# Fitting a nanobody to a Clostridium perfringens acetyltransferase

The surface covered by this nanobody, on a GNAT family N-acetyltransferase from Clostridium perfringens, comprised a helix near the N terminus, several strands and the surrounding loops. It mixed hydrophobic patches with charged side chains, many of them acidic.

Target sequence: ETVSKEYKDSVLELSERDFNPLKIIFFKEKDKIIGFATYIIYIDESGKSIILEYCINKEFRNKGLGKIAYSKLQEKMIKEGAKTIELTPTNKRNELFWKYNGFSNTRIFLQDGRTLLIKKLR

Starting nanobody: DVQLQASGGGSVQAGGSLRLSCVASQNIFRFNDIGWYRQVPGSQRERVALIAFKLTITAGSVEGRFTISRDNAKNSIYLQMNNLKPEDSAVYYCRAYSKRAYWGQGTQVTVSS

Modelled complex:
């Protein structure tokens, strides 16, 4: 994957801000990085949050690790003040993964027509 | 410190269009999440549109009618509002995050039937 300078600069600036910072986390199993996620929690919007990227490395897919990693991510986000999580699936298979993890359709669409999913956390 | 100046509001008949603008005193829109919010008296401020990193989100209540955009060369963000309805009447606020949250002063939109 090629990462642009503009992308790197955006991640750096968003992660360094004091309020509602972009968070980057890595999922590990036996000291191997199996994936990563990025997210933002908007504390000033009653804990609305967005998962911006969620990736499990290809060699670890289809082994149940994605659900386990999401569960750990969800618990971390709850502790950090998240009350809802919004995200957009990258394709139909990815959409089924999120719905399996308790996400539901919204009536909100991205400007490019992609569906926004939501999960209310308790 | 950074100042956001919102403009472009006004009165329009239902079905009409308006384009809101928000100009920043510094280059803060390039790498930050940005949005438009609206508020009617007695209600909570509602998110209408947001650009967050790679995602551009609009509220379901404005489904396909509003478009948020950014022009980094002009330090500006915009909200194109089409097919306006009386329920879109509100004060519209732009917001940006950088080191902290910044809000514009608001611009009134009034849609008459």
């Amino acid at each position: 994957e090629t990462v642009s300078k503009e992308y790197k600069d955006s991640v750096l600036e968003l992660s360094e801000r004091d309020f509602n910072p972009l968070k980057i986390i890595f999922f590990k199993e036996k000291d191997k990085i199996i994936g990563f996620a990025t997210y933002i929690i908007y504390i000033d919007e009653s804990g609305k949050s967005i998962i911006l990227e969620y990736c499990i490395n290809k060699e670890f897919r289809n082994k149940g690790l994605g659900k386990i990693a999401y569960s750990k991510l969800q618990e971390k986000m709850i502790k950090e003040g998240a009350k809802t999580i919004e995200l957009t699936p990258t394709n139909k298979r990815n959409e089924l993964f999120w719905k399996y993890n308790g996400f539901s359709n919204t009536r909100i669409f991205l400007q490019d027509g992609r569906t926004l999913l939501i999960k209310k956390l308790r | 410190d950074v100042q956001l100046q919102a403009s472009g509001g006004g009165s329009v008949q239902a079905g009409g269009s308006l384009r809101l603008s928000c100009v920043a005193s510094q280059n803060i829109f390039r790498f930050n999440d940005i949005g438009w919010y609206r508020q009617v008296p007695g209600s909570q401020r509602e998110r209408v549109a947001l650009i967050a990193f790679k995602l551009t989100i609009t509220a379901g209540s404005v489904e396909g009618r509003f478009t948020i955009s950014r022009d980094n060369a002009k330090n500006s963000i915009y909200l194109q509002m089409n097919n306006l309805k009386p329920e879109d009447s509100a004060v519209y606020y732009c917001r940006a995050y950088s080191k902290r949250a910044y809000w514009g002063q608001g611009t009134q939109v009034t849609v008459s039937s």

The structures and binding effects were all computed, so they are plausible estimates rather than measurements. Residues are numbered sequentially along each chain, without an antibody numbering scheme.

At the start, the binder's CDR1 lay against the target's helix, CDR2 reached from that helix across the strands to target Q111, and CDR3 met the loops around target F19 and D44. Each design below introduced one or more swaps into the running best, initially this starting nanobody.

## 1. L to G at position 55

Our model suggested that L to G at position 55 hindered recognition of the target. This CDR2 leucine had rested against target L52 and T88, and with glycine the binder could not be placed reliably. Lost hydrophobic contact or a floppier loop could have been responsible.

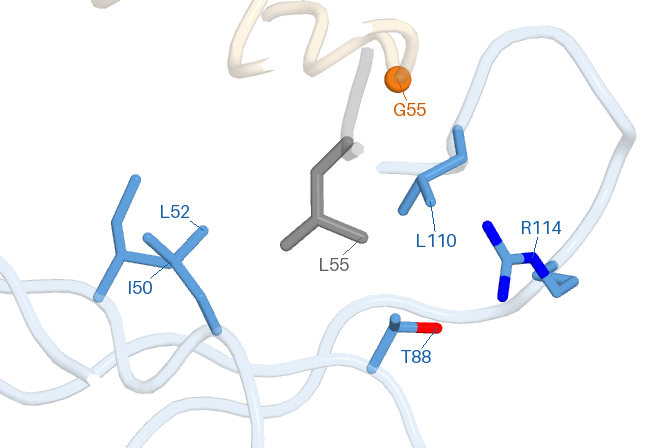
L to G at position 55, overlaid on the earlier pose near target L52 and T88, with the old side chain gray, the new residue orange and target residues blue. Only one of the repeated predictions is pictured each time, with dashes for its possible hydrogen bonds; some don't hold up in repeat predictions, and the text doesn't count them.

## 2. F to L at position 53

With F to L at position 53, predicted binding improved. Leucine kept this CDR2 position's contacts with target Y7, S10, V11, L14 and L52, and also reached target L22. Elsewhere, binder Y97 gained a hydrogen bond to target E45. A branched aliphatic side chain probably fitted the hollow between helix and strand better than a flat ring. This became the running best.

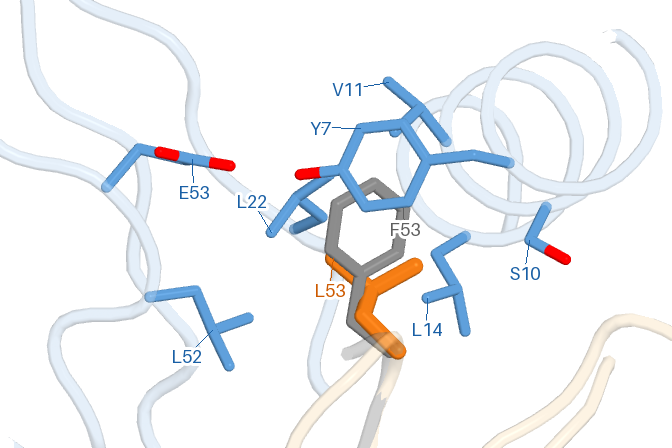
F to L at position 53, among target Y7, V11, L14, L22 and L52.

## 3. A to L at position 101

Next to the running best, the variant with A to L at position 101 was predicted to bind about equally well. The CDR3 alanine had touched target F19, whereas leucine found no stable partner. Binder K99 gained a salt bridge to target E16, but binder F31 lost some helix contact, so gains and losses may have cancelled. The swap was not kept.

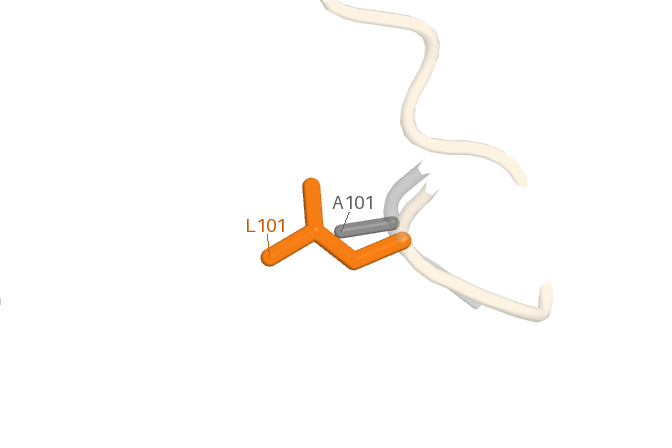
A to L at position 101, with the old binder overlaid on the new pose and no target residue near enough to draw.

## 4. D to A at position 33

According to the structural model, D to A at position 33 greatly decreased binding. The CDR1 aspartate had formed a salt bridge with target R17 while hydrogen-bonding to and leaning on target Y42. A methyl group can supply neither polar interaction, which probably explains why no dependable pose emerged.

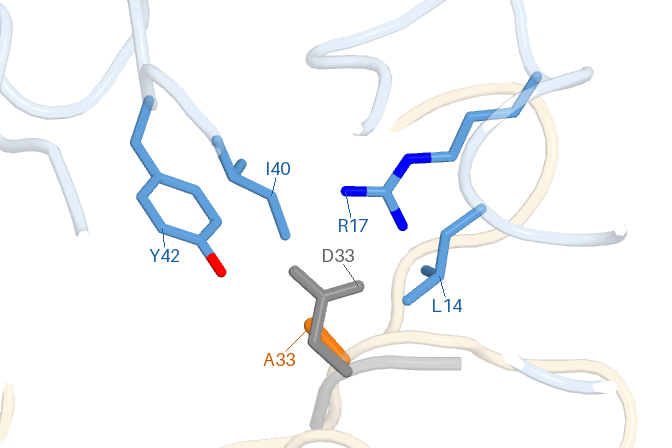
D to A at position 33, overlaid on the earlier pose beside target R17 and Y42.

## 5. T to L at position 56

Introducing T to L at position 56 left predicted affinity essentially unchanged. Both residues lay against target Q111 and made a backbone-to-backbone hydrogen bond with it, an interaction that asks little of the CDR2 side chain. Threonine stayed.

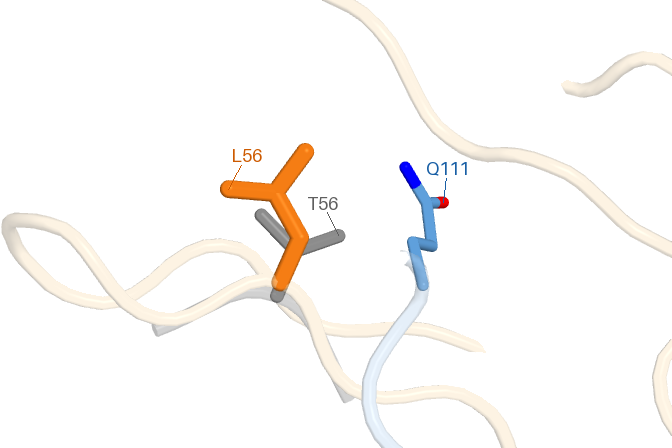
T to L at position 56, beside target Q111.

## 6. L to V at position 53, I to Y at position 57

Our model suggested that L to V at position 53 with I to Y at position 57 hindered recognition. Valine retained target Y7 and L52 but lost S10, V11, L14 and L22. Tyrosine kept isoleucine's contacts with target L110 and L116 and added I108. An underfilled hollow at position 53 seemed the likelier cause, although neither swap was tested alone.

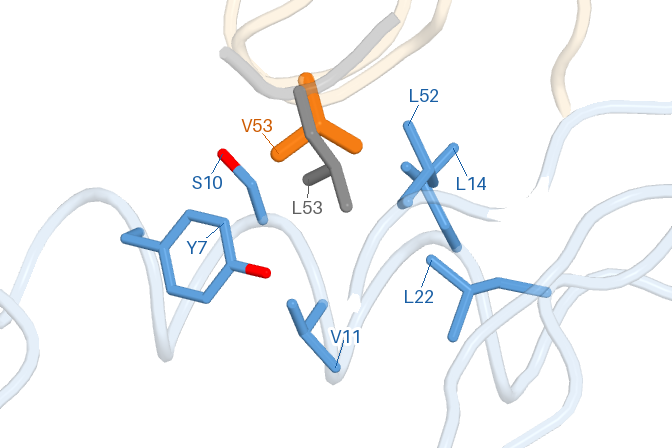
L to V at position 53, among target Y7, S10, L14 and L52.

## 7. F to L at position 31

With F to L at position 31, predicted binding held steady. The CDR1 ring had lain across target D9, S10 and E13, while leucine made no lasting contact. Either that packing was worth little, or a new hydrogen bond from binder N32 to target S10 compensated. Phenylalanine stayed.

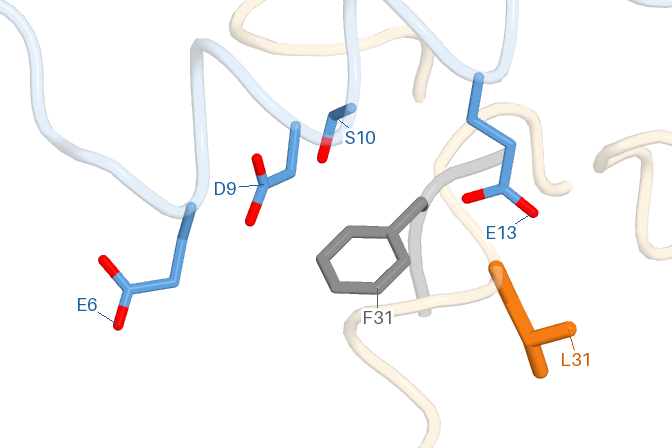
F to L at position 31, near target E6, D9, S10 and E13.

## 8. T to Y at position 58, Y to N at position 97

Next to the running best, the design with T to Y at position 58 and Y to N at position 97 was predicted to bind better. Where threonine had only grazed the target, Y58 paired its backbone with target F109 and lay against target Q111. Binder G60 also gained a backbone hydrogen bond to target R107.

In CDR3, N97 kept the backbone hydrogen bond to target R17 but gave up tyrosine's contacts with target F19, Y42 and E45. Closer backbone pairing along CDR2 may have outweighed those losses, but the credit could not be divided. Both swaps were carried forward.

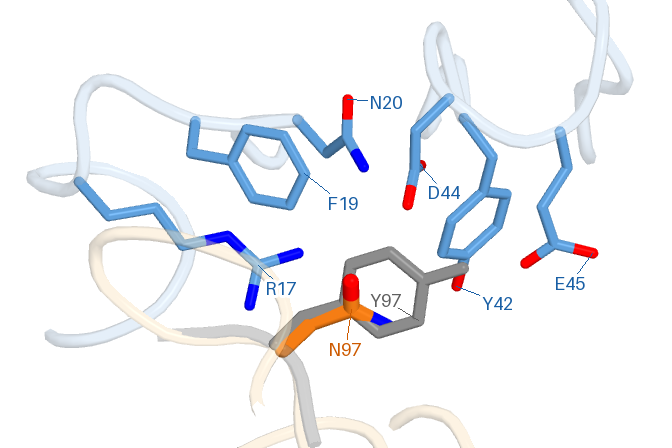
Y to N at position 97, near target R17, F19, Y42 and E45.

## 9. F to E at position 31, Y to S at position 58

According to the structural model, F to E at position 31 with Y to S at position 58 sharply decreased binding. Glutamate put a negative charge close to target D9, and serine only brushed target I108. The backbone hydrogen bonds to target R107, F109 and Q111 all disappeared. Charge repulsion and the loss of backbone pairing could each have contributed.

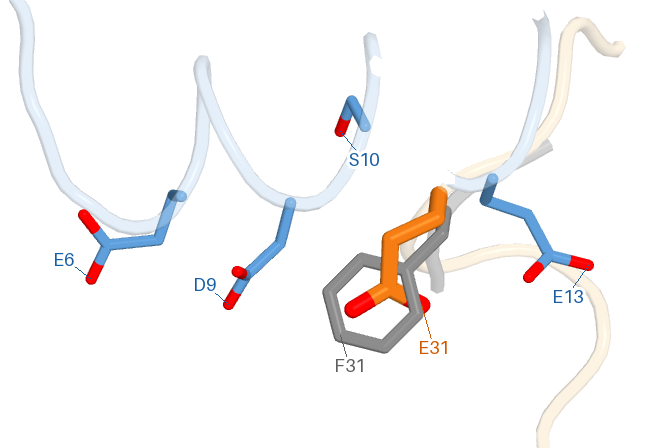
F to E at position 31, near target E6, D9, S10 and E13.

## 10. A to L at position 52

Introducing A to L at position 52 increased predicted affinity. The CDR2 alanine had scarcely reached the target, whereas leucine settled against I40 and L52 on the target's strands. It probably filled spare room over this hydrophobic patch, and the design became the running best.

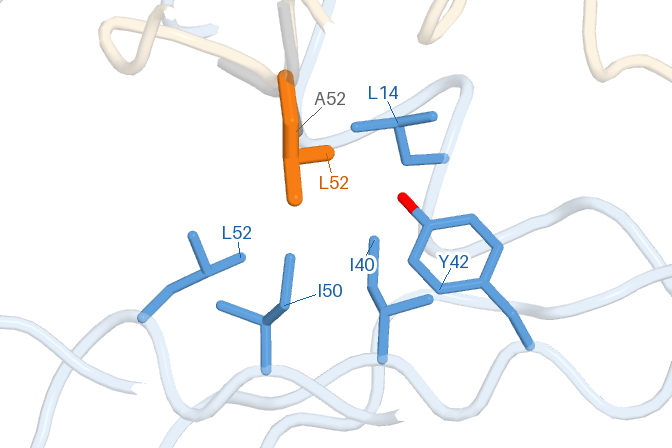
A to L at binder position 52, facing target I40, Y42, I50 and L52.

## 11. I to V at position 34, A to L at position 101

Our model suggested that I to V at position 34 with A to L at position 101 enhanced recognition. Position 34, in CDR1, had no consistent target contact before or after. This time L101 kept the contact with target F19 and added target D44, while binder N97 gained a hydrogen bond to the backbone of target F19.

Leucine alone had been neutral in design 3, so the gain may have depended on valine acting indirectly or on the swaps adopted since. Both changes were kept.

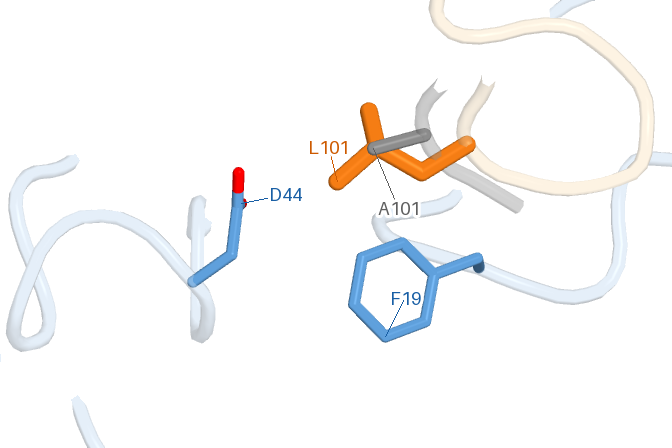
A to L at position 101, beside target F19 and D44.

## 12. L to H at position 53

With L to H at position 53, predicted binding weakened. Histidine stayed against target Y7 and hydrogen-bonded to target S10, but lost leucine's contact with target L14. The new bond apparently did not repay the cost of a polar ring in a largely hydrophobic hollow.

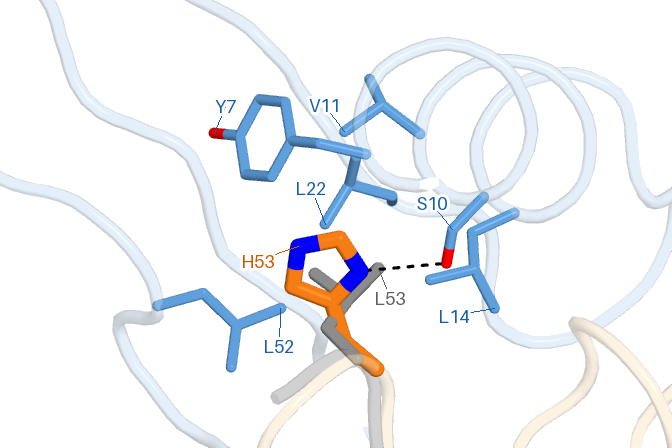
L to H at position 53, among target Y7, S10 and L14.

## 13. L to N at position 55, L to W at position 101

Next to the running best, the design with L to N at position 55 and L to W at position 101 was predicted to bind far worse. Asparagine still touched target L110, and tryptophan kept target F19 and D44, even adding a hydrogen bond to the latter. These local contacts did not explain the drop. Elsewhere, binder L52 lost target I40 and salt bridges rearranged, suggesting a wider shift that either swap could have caused.

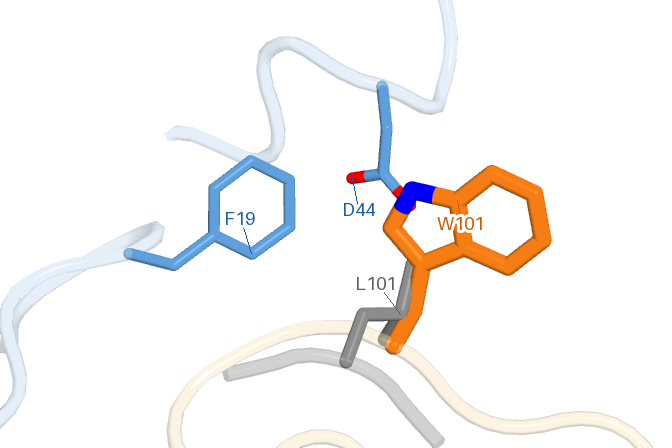
L to W at position 101, beside target F19 and D44.

## 14. L to Y at position 53

According to the structural model, L to Y at position 53 decreased binding. Tyrosine retained target Y7 and S10 but lost L14, and the binder's neighbouring K54 and L55 came away from target Y7 and L110, respectively. Again, a ring seemed to fit less well than leucine.

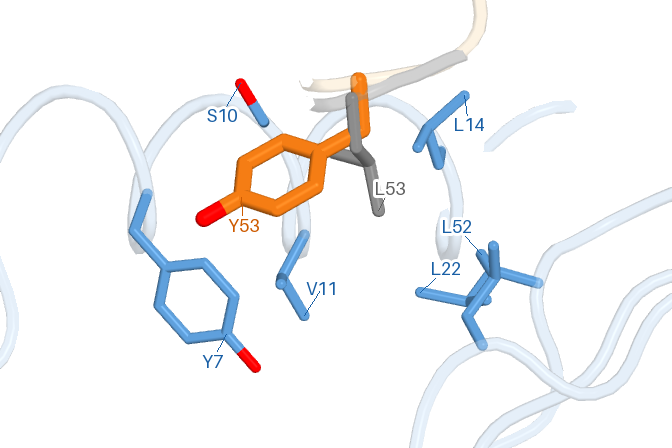
L to Y at position 53, among target Y7, S10 and L14.

## 15. S to D at position 98, R to Y at position 100

Introducing S to D at position 98 and R to Y at position 100 left predicted affinity about the same. Both original CDR3 residues had only skimmed the target. Tyrosine now rested on target D18, while aspartate sat near the like-charged target E13, perhaps offsetting any gain. Neither swap was kept.

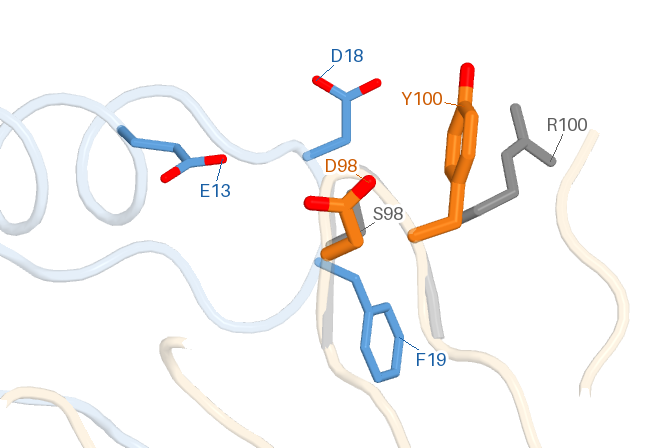
S to D at position 98 and R to Y at position 100, near target E13, D18 and F19.

## 16. T to Q at position 56

Our model suggested that T to Q at position 56 had little effect on recognition. Glutamine preserved the packing and backbone pairing with target Q111, and additional hydrogen bonding there brought no evident benefit. The running best kept threonine.

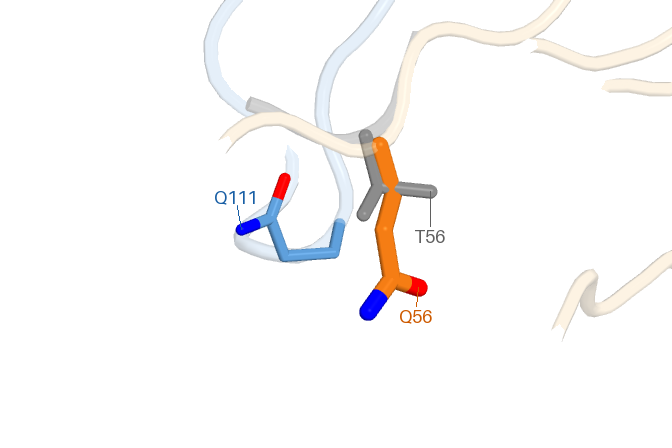
T to Q at position 56, beside target Q111.

## 17. D to A at position 33

With D to A at position 33, now in the updated running best, predicted binding weakened severely. Alanine hardly reached target L14 and R17, and the salt bridge to R17 and hydrogen bond to target Y42 were gone. The improvements since design 4 had evidently not made the aspartate dispensable.

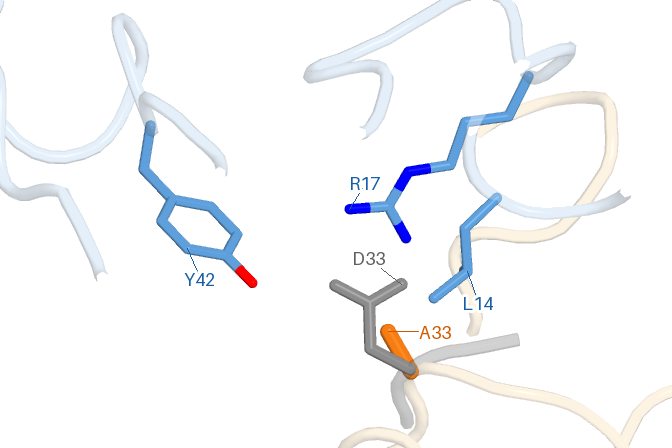
D to A at position 33, near target L14, R17 and Y42.

## 18. L to G at position 55, A to R at position 59

Next to the running best, the design with L to G at position 55 and A to R at position 59 was predicted to bind much worse. Glycine lost leucine's contact with target L110, and binder L52 came off target I40. Arginine, like alanine, only grazed target R107. Design 1 made glycine the main suspect, though arginine may have contributed.

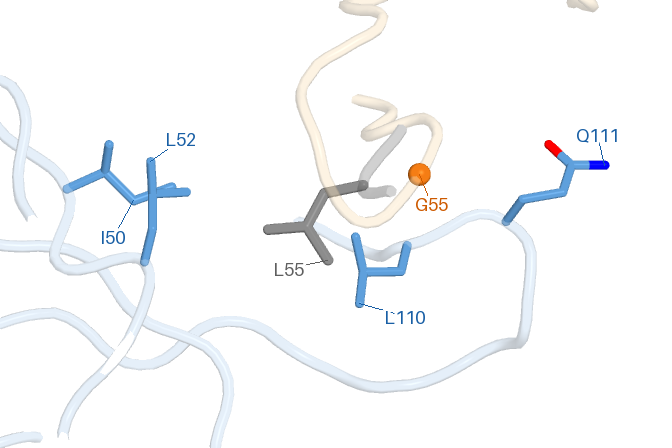
L to G at position 55, near target I50, L52, L110 and Q111.

## The best design and what this target wants

Design 11 was the overall best, with a confidently modelled interface and far better predicted binding than the start. It carried I to V at position 34, A to L at 52, F to L at 53, T to Y at 58, Y to N at 97 and A to L at 101.

Final nanobody: DVQLQASGGGSVQAGGSLRLSCVASQNIFRFNDVGWYRQVPGSQRERVALILLKLTIYAGSVEGRFTISRDNAKNSIYLQMNNLKPEDSAVYYCRANSKRLYWGQGTQVTVSS

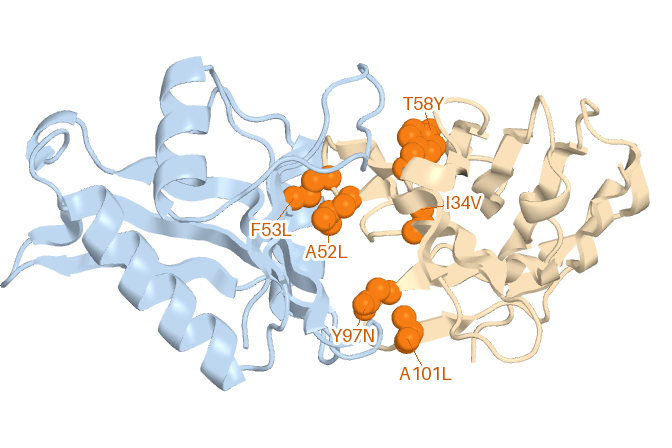
The final complex, with the target pale blue, the binder pale orange and side chains that differ from the start as orange spheres.

The predictions favored a polar anchor beside an aliphatic patch. The anchor was binder D33, engaging target R17 and Y42. The patch consisted of leucines at binder positions 52, 53 and 55, covering the target's strands, its helix and its L110, respectively. Backbone pairing from binder positions 56 and 58 to target Q111 and F109 extended the interface, and position 56 accepted threonine, leucine or glutamine. Binder Y37, R47 and R95 offered polar and positive partners to the target's acidic D44–E45 loop. Binder V34, Y58, N97 and L101 were favored only in paired swaps, so their individual worth remained uncertain.

The predictions argued against removing the carboxylate at binder position 33, putting a ring at 53 or using glycine at 55. Less directly, they discouraged valine at 53, asparagine at 55, an acid at 31 facing the target's acidic helix, and changes that undid the backbone pairing along CDR2.